Q: The target is 50S ribosomal protein L5: MNPMKEVLLDKVVVNMGCADDKQKLDKSVKFLGGIIDQKVKVVQTRKRNTFGMPKGKDTGVKVTLRGAAAKKFVKDALVAVENKLRQSQINGGNLSFGVKETIDLPGVKYDPDIGILGFDVCIALKRRGFRVKERSLKKSKIGKKHLISKEETIEWVKKNYGVEVLG

The starting minibinder is: SEERREHRDYVLKQRLIILVHEFMRSLGIKGKMQILGNEMVDKMSLEDFIEYLLELARENLSRRNFERLRRRIYAKARQ

Backbone model:
């Protein structure tokens, strides 16, 4: 197998949607800050209804993990969903799933001040050699052979984490 | 596998801490049950942890409420 075509973990994005609930936002920041040794980002978007009038705001907390921290978090998050994914949760080069309760993560202990929260995990994959093409704006597009298929993504997660893919 | 069973037992122990905490709170009883449970959750089997929680709860409940809680704990553990 050509090592330059190997599928690798690129990043993991952890997201907690909080809508317009400031208490939930504060708890989510505290939760993620307590389990991830990295600064979390608070995101905020104002919503409008059909008539363009303000409806409220859509807040959340987000962190992007790479390297060893990402690998460890993927393992723990997959354990939290019992190492099972549905095919609908897997796209070419990307996997996404929700963890409904924070206590499902290995090592998380119940804290009444935080309560039980849910979060979303998005895993992005890449091919080795991807960076070779970044020398100018006029570089050729990444060819289809560098894109990661759904089938390759399924095989990657089965091989690296023993995940059962349903559906 | 043994790893899946250990994780399921850990999650169940955490759910039992939540159950006891909410039960006590519904009766207006303040306590450190969640803190004490968390200290021991990694140190005991599921069976031993259940008895630990019951022992802690017995000090804070009437006999009637203790039996209600005990019944709920064992019902939860069998799921």
């Amino acid at each position: 197998m050509n090592p330059m075509k190997e599928v690798l973990l690129d990043k993991v994005v952890v997201n907690m949607g909080c809508a317009d609930d400031k208490q939930k936002l504060d708890k989510s920041v505290k939760f993620l800050g307590g389990i991830i040794d990295q600064k979390v980002k608070v995101v905020q978007t104002r919503k409008r209804n059909t008539f363009g009038m303000p409806k409220g705001k859509d807040t959340g907390v987000k962190v992007t993990l790479r390297g060893a921290a990402a690998k460890k978090f993927v393992k723990d998050a997959l354990v939290a969903v019992e190492n099972k994914l549905r095919q609908s949760q897997i796209n070419g080069g990307n996997l996404s799933f929700g963890v409904k309760e924070t206590i499902d993560l290995p090592g998380v202990k119940y804290d009444p001040d935080i309560g039980i929260l849910g979060f979303d995990v998005c895993i992005a994959l890449k091919r080795r050699g991807f960076r070779v093409k970044e020398r100018s704006l006029k570089k050729s597009k990444i060819g289809k052979k560098h894109l990661i298929s759904k089938e390759e993504t399924i095989e990657w997660v089965k091989k690296n984490y023993g995940v059962e893919v349903l559906g | 596998s043994e790893e899946r069973r250990e994780h399921r037992d850990y999650v169940l122990k955490q759910r039992l801490i939540i159950l006891v905490h909410e039960f006590m709170r519904s009766l207006g009883i303040k306590g450190k049950m969640q803190i004490l449970g968390n200290e021991m959750v990694d140190k005991m089997s599921l069976e031993d942890f259940i008895e630990y929680l019951l022992e802690l709860a017995r000090e804070n409940l009437s006999r009637r409420n203790f039996e209600r809680l005990r019944r709920r704990i064992y019902a939860k553990a069998r799921q």

A: All structures and binding changes here are computed predictions, not measurements.

Q: Are asparagine in place of the binder's His7 and methionine in place of its Asn38 predicted to be neutral together?

A: No, detrimental. His7, in the first helix, lies against target Val79 and Pro106 and hydrogen-bonds to the Asp104 backbone. Asn38, in the second, bonds to the target backbone at Lys109 and Tyr110. The variant has no reliable modelled placement, and neither edit can be blamed alone.

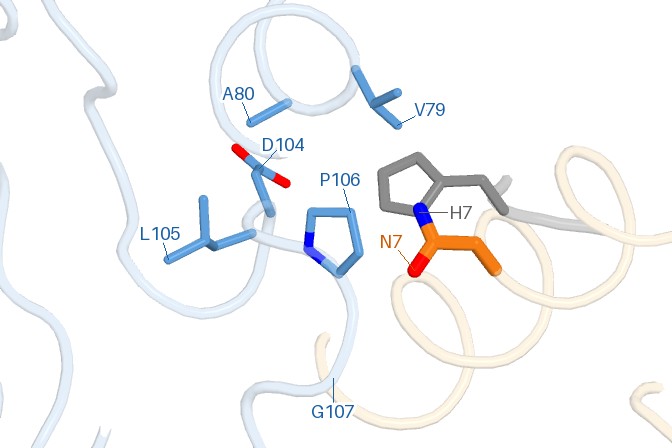
Asparagine in place of His7 near target Val79, Asp104 and Pro106, with the old side chain gray, the new orange and target residues blue. These views use one predicted model apiece and draw its polar contacts as dashes; the text goes by what most predictions agree on, which may be fewer bonds.

Q: Would methionine in place of His7 be expected to bind better or worse than the running best?

A: Worse. Methionine cannot supply histidine's side-chain hydrogen bond to target Asp104, which may matter, though the modelled complex is too uncertain to tell.

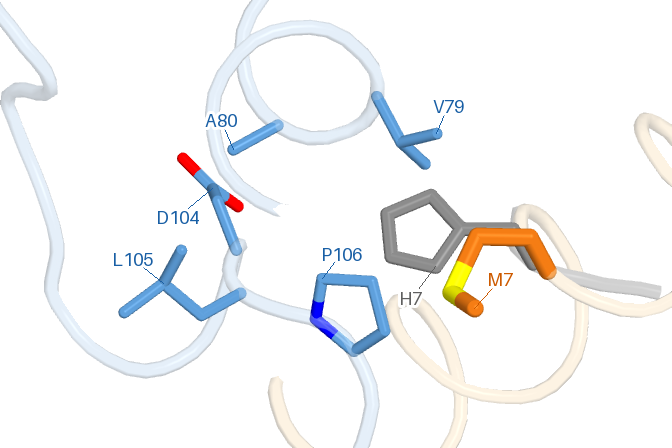
Methionine in place of His7, near target Val79, Asp104 and Pro106.

Q: Would methionine in place of Gln14, with leucine in place of Ile17, raise or lower predicted binding?

A: Lower it, most likely. Gln14 bonds to the target backbone at Val108 and Tyr110, while Ile17 only grazes Tyr110. The variant's position is uncertain, so contacts cannot explain the loss. The starting design stays.

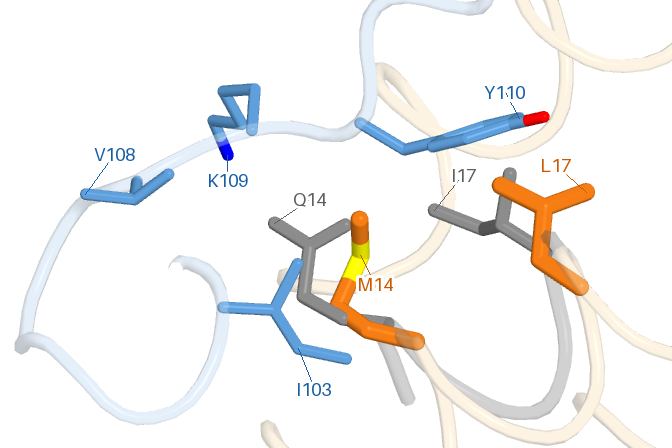
Methionine in place of Gln14 and leucine in place of Ile17, near target Ile103, Lys109 and Tyr110.

Q: Is the variant with tyrosine in place of Gln34 a poorer binder in the predictions?

A: No, a far better one, and it becomes the running best. In the second helix, glutamine touches target Tyr110 and Pro112 and bonds to the Tyr110 backbone. Tyrosine keeps only the Pro112 contact here, but aromatic rings stack well on proline, a plausible source of the gain. Binder Arg8 also gains a salt bridge to target Glu82.

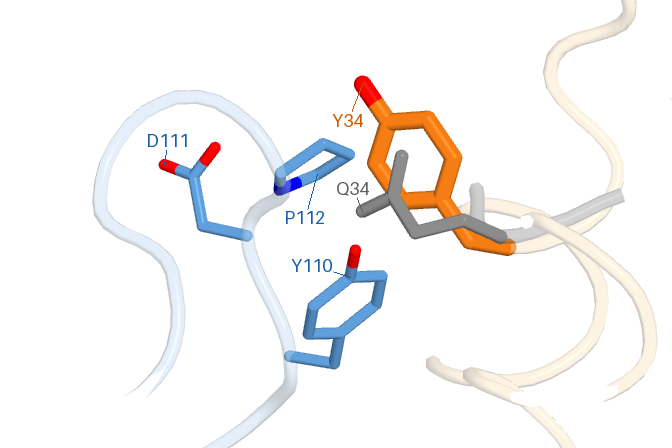
Tyrosine in place of Gln34, near target Tyr110 and Pro112.

Q: Say we put isoleucine in place of Val11. Predicted gain, loss or no real change?

A: Loss. Valine, in the first helix, skims target Ile103 and Asp104, whereas isoleucine presses on Asp104. Extra nonpolar bulk may sit poorly against that charged residue. Valine stays.

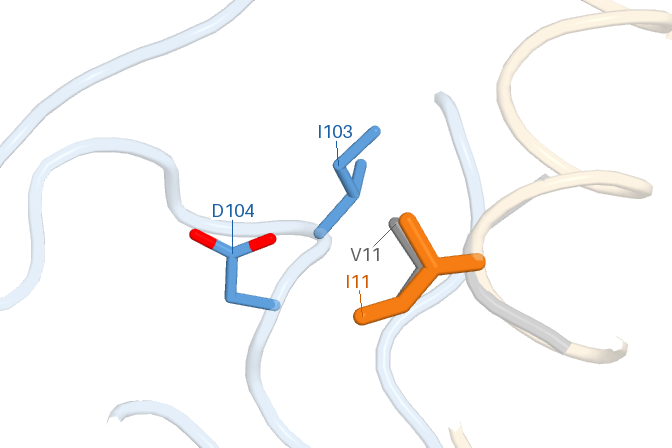
Isoleucine in place of Val11, near target Ile103 and Asp104.

Q: Are arginine in place of Tyr10 and lysine in place of Leu36 expected to be neutral together?

A: No, beneficial, and both carry forward. Like tyrosine, arginine rests on target Gly107 and bonds to the Val108 backbone. Neither residue at binder position 36 touches the target steadily. Nearby contacts shift, with binder Gln14 gaining a bond to the target's Ile103 backbone, but nothing clearly explains the gain or assigns it to one edit.

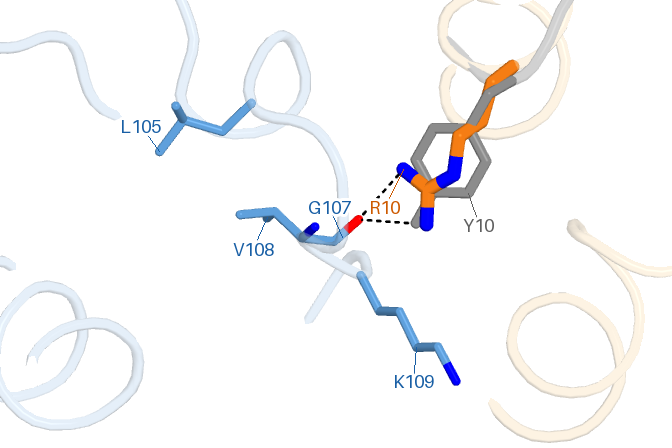
Arginine in place of Tyr10, near target Gly107 and Val108.

Q: Would leucine in place of Gln14 be predicted to bind better or worse than the running best?

A: Better, so it is kept. Glutamine's bonds to the target backbone at Ile103, Val108 and Tyr110 disappear. Leucine nestles against Ile103 and Lys109, and binder Ile17 settles onto Tyr110. Nonpolar packing apparently outweighs those bonds here. The earlier loss with methionine involved a second edit and a different background.

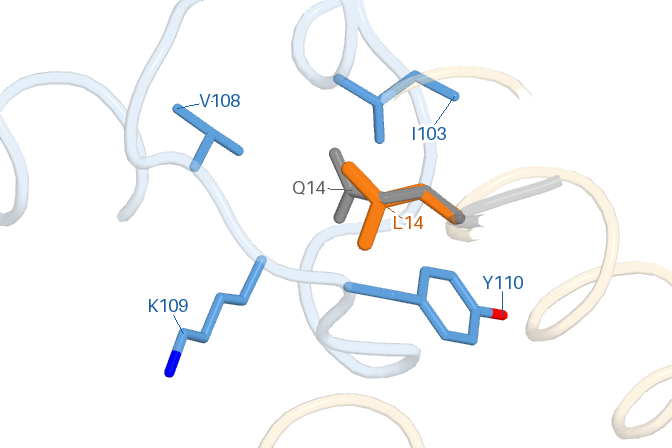
Leucine in place of Gln14, near target Ile103, Val108, Lys109 and Tyr110.

Q: Would histidine in place of Arg8 be expected to raise or lower binding?

A: Neither, and arginine stays. It forms a salt bridge with target Glu82 but also sits near the positive Lys84. Histidine makes no lasting contact, so losing both attraction and repulsion may even out.

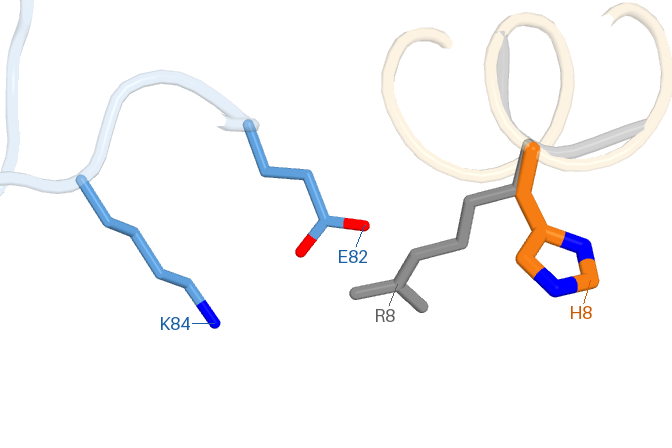
Histidine in place of Arg8, near target Glu82 and Lys84.

Q: Is the variant with asparagine in place of His7, now on its own, a poorer binder as modelled?

A: No, an equivalent one, so histidine stays. Asparagine preserves the contact with target Val79 and the bond to the Asp104 backbone, suggesting that either polar side chain serves. The background has changed since the first trial, so this does not pin that loss on methionine at position 38.

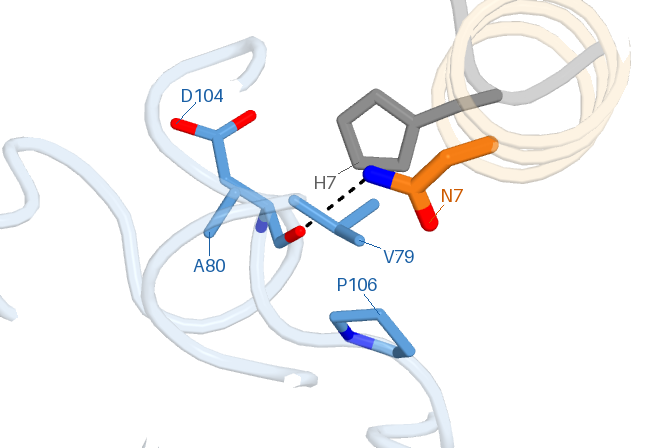
Asparagine in place of His7, near target Val79 and Asp104.

Q: Suppose we put leucine in place of Tyr34. What happens to predicted binding?

A: A large loss. By now tyrosine lies against both target Tyr110 and Pro112. Leucine touches both too, though binder Ile17 loses its hold on Tyr110. Since glutamine also fares much worse, this site seems to favor a broad aromatic ring.

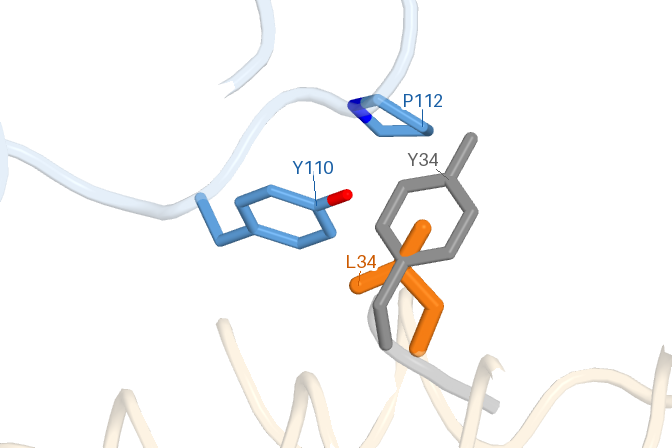
Leucine in place of Tyr34, near target Tyr110 and Pro112.

Q: Are lysine in place of Arg15 and leucine in place of Ile18 neutral in the predictions?

A: No, strongly detrimental. In the first helix, arginine's forked tip bridges target Glu101 and Asp104, while lysine reaches only Glu101. Isoleucine contacts target Ile103, Tyr110 and Ile116, while leucine misses Ile103. Either lost contact could matter, and neither edit is kept.

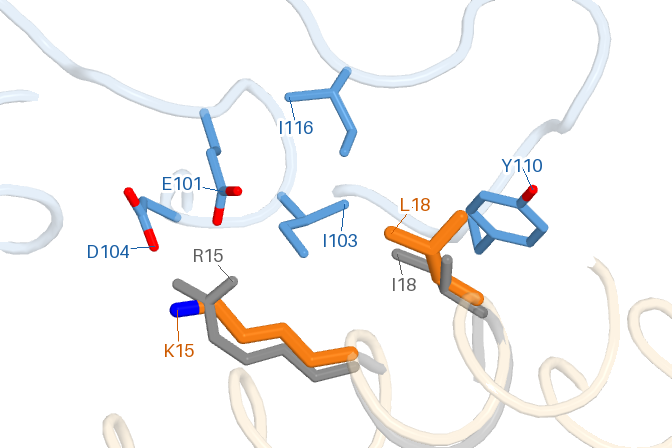
Lysine in place of Arg15 and leucine in place of Ile18, near target Glu101, Ile103, Asp104, Tyr110 and Ile116.

Q: Would glutamine in place of Arg4 be expected to bind better or worse?

A: About the same, so arginine remains. Near the start of the first helix, it bonds to the backbone of target Glu82 but lies near the like-charged Lys84. Glutamine only brushes Glu82, perhaps trading the bond for relief from repulsion.

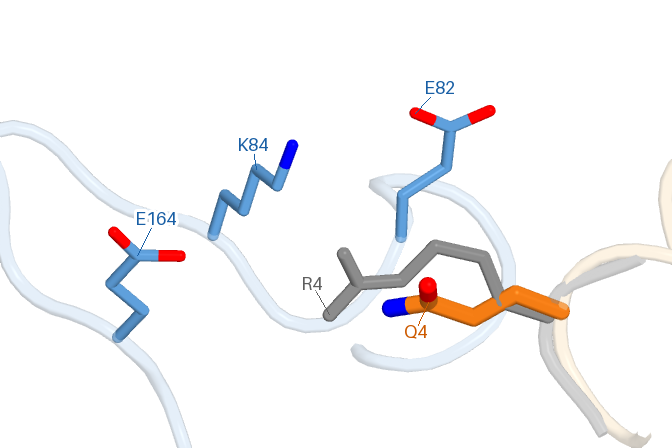
Glutamine in place of Arg4, near target Glu82 and Lys84.

Q: Would methionine in place of Glu22 raise or lower computed binding?

A: It would likely leave it unchanged. Both side chains barely reach target Tyr110, so charge probably matters little at this edge of the interface. Glutamate stays.

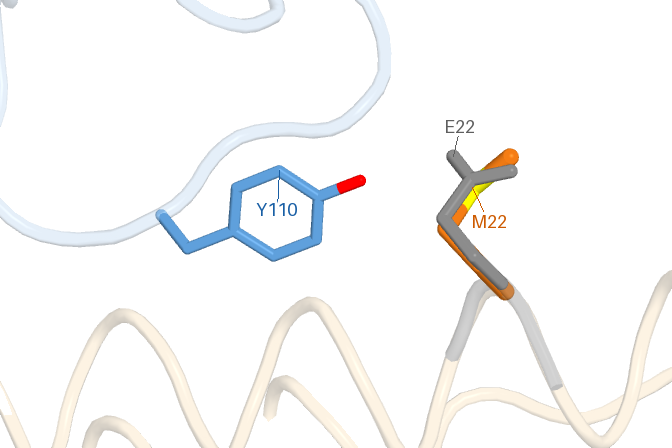
Methionine in place of Glu22, near target Tyr110.

Q: With tyrosine in place of Arg4 and methionine in place of Leu14, is the binder predicted to be poorer?

A: No, equivalent, and neither edit is adopted. Tyrosine swaps arginine's bond to target Glu82 for one to Asn83 and rests on both. Methionine keeps leucine's contacts with target Ile103 and Lys109 and adds Tyr110. The extra contacts bring no net gain, though opposing effects could be hidden.

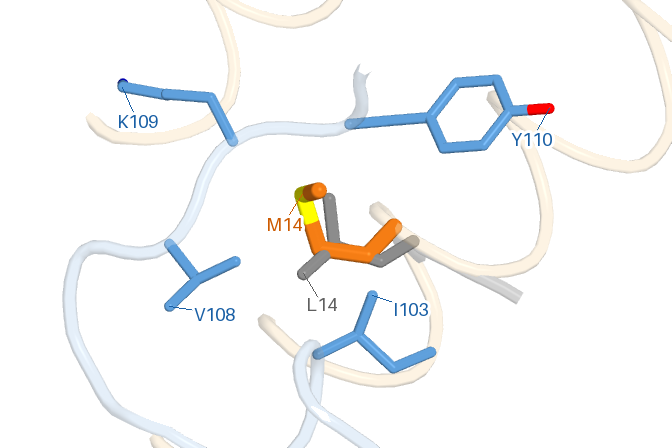
Methionine in place of Leu14, near target Ile103, Lys109 and Tyr110.

Q: Say we put valine in place of Ile17. Predicted gain, loss or no real change?

A: No real change. Both branched side chains lean on target Tyr110, so isoleucine's extra carbon seems dispensable. The running best stands.

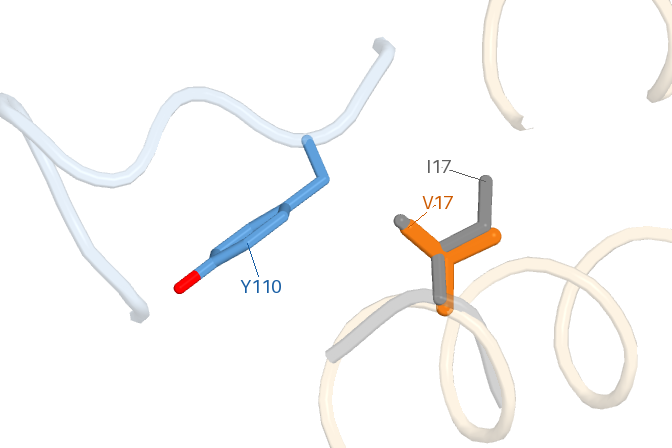
Valine in place of Ile17, near target Tyr110.

Q: Which design is best overall?

A: The one carrying Arg10, Leu14, Tyr34 and Lys36. It has a confidently modelled interface and is predicted to bind far better than the start: SEERREHRDRVLKLRLIILVHEFMRSLGIKGKMYIKGNEMVDKMSLEDFIEYLLELARENLSRRNFERLRRRIYAKARQ

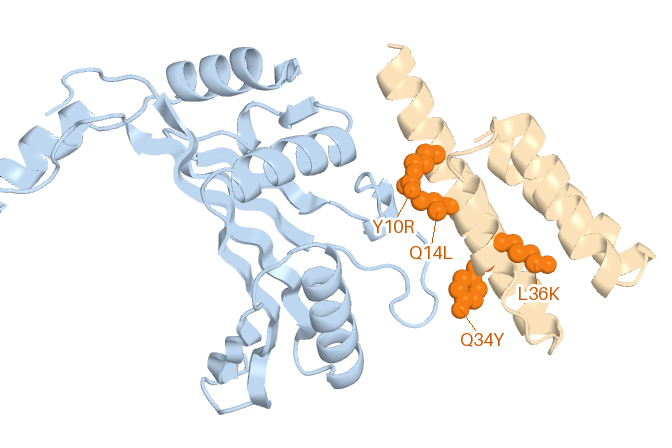
The final complex, with the target pale blue, the binder pale orange and side chains that differ from the start as orange spheres.

Q: What does this target want from a binder?

A: The predictions favor an aromatic ring at binder position 34, against target Tyr110 and Pro112, and a nonpolar residue such as leucine at 14, against target Ile103 and Lys109. They favor keeping binder Arg15 and Ile18 together, the first bridging target Glu101 and Asp104, the second covering Ile103, Tyr110 and Ile116.

Hydrogen bonds to the target backbone come from histidine or asparagine at binder position 7, asparagine at 38 and arginine at 10, whose benefit appears only alongside Lys36. Binder positions 4, 8, 17 and 22 tolerate the substitutions tried. The predictions argue against leucine or glutamine at 34, extra bulk at 11, methionine at 7 on the starting design, and lysine at 15 paired with leucine at 18.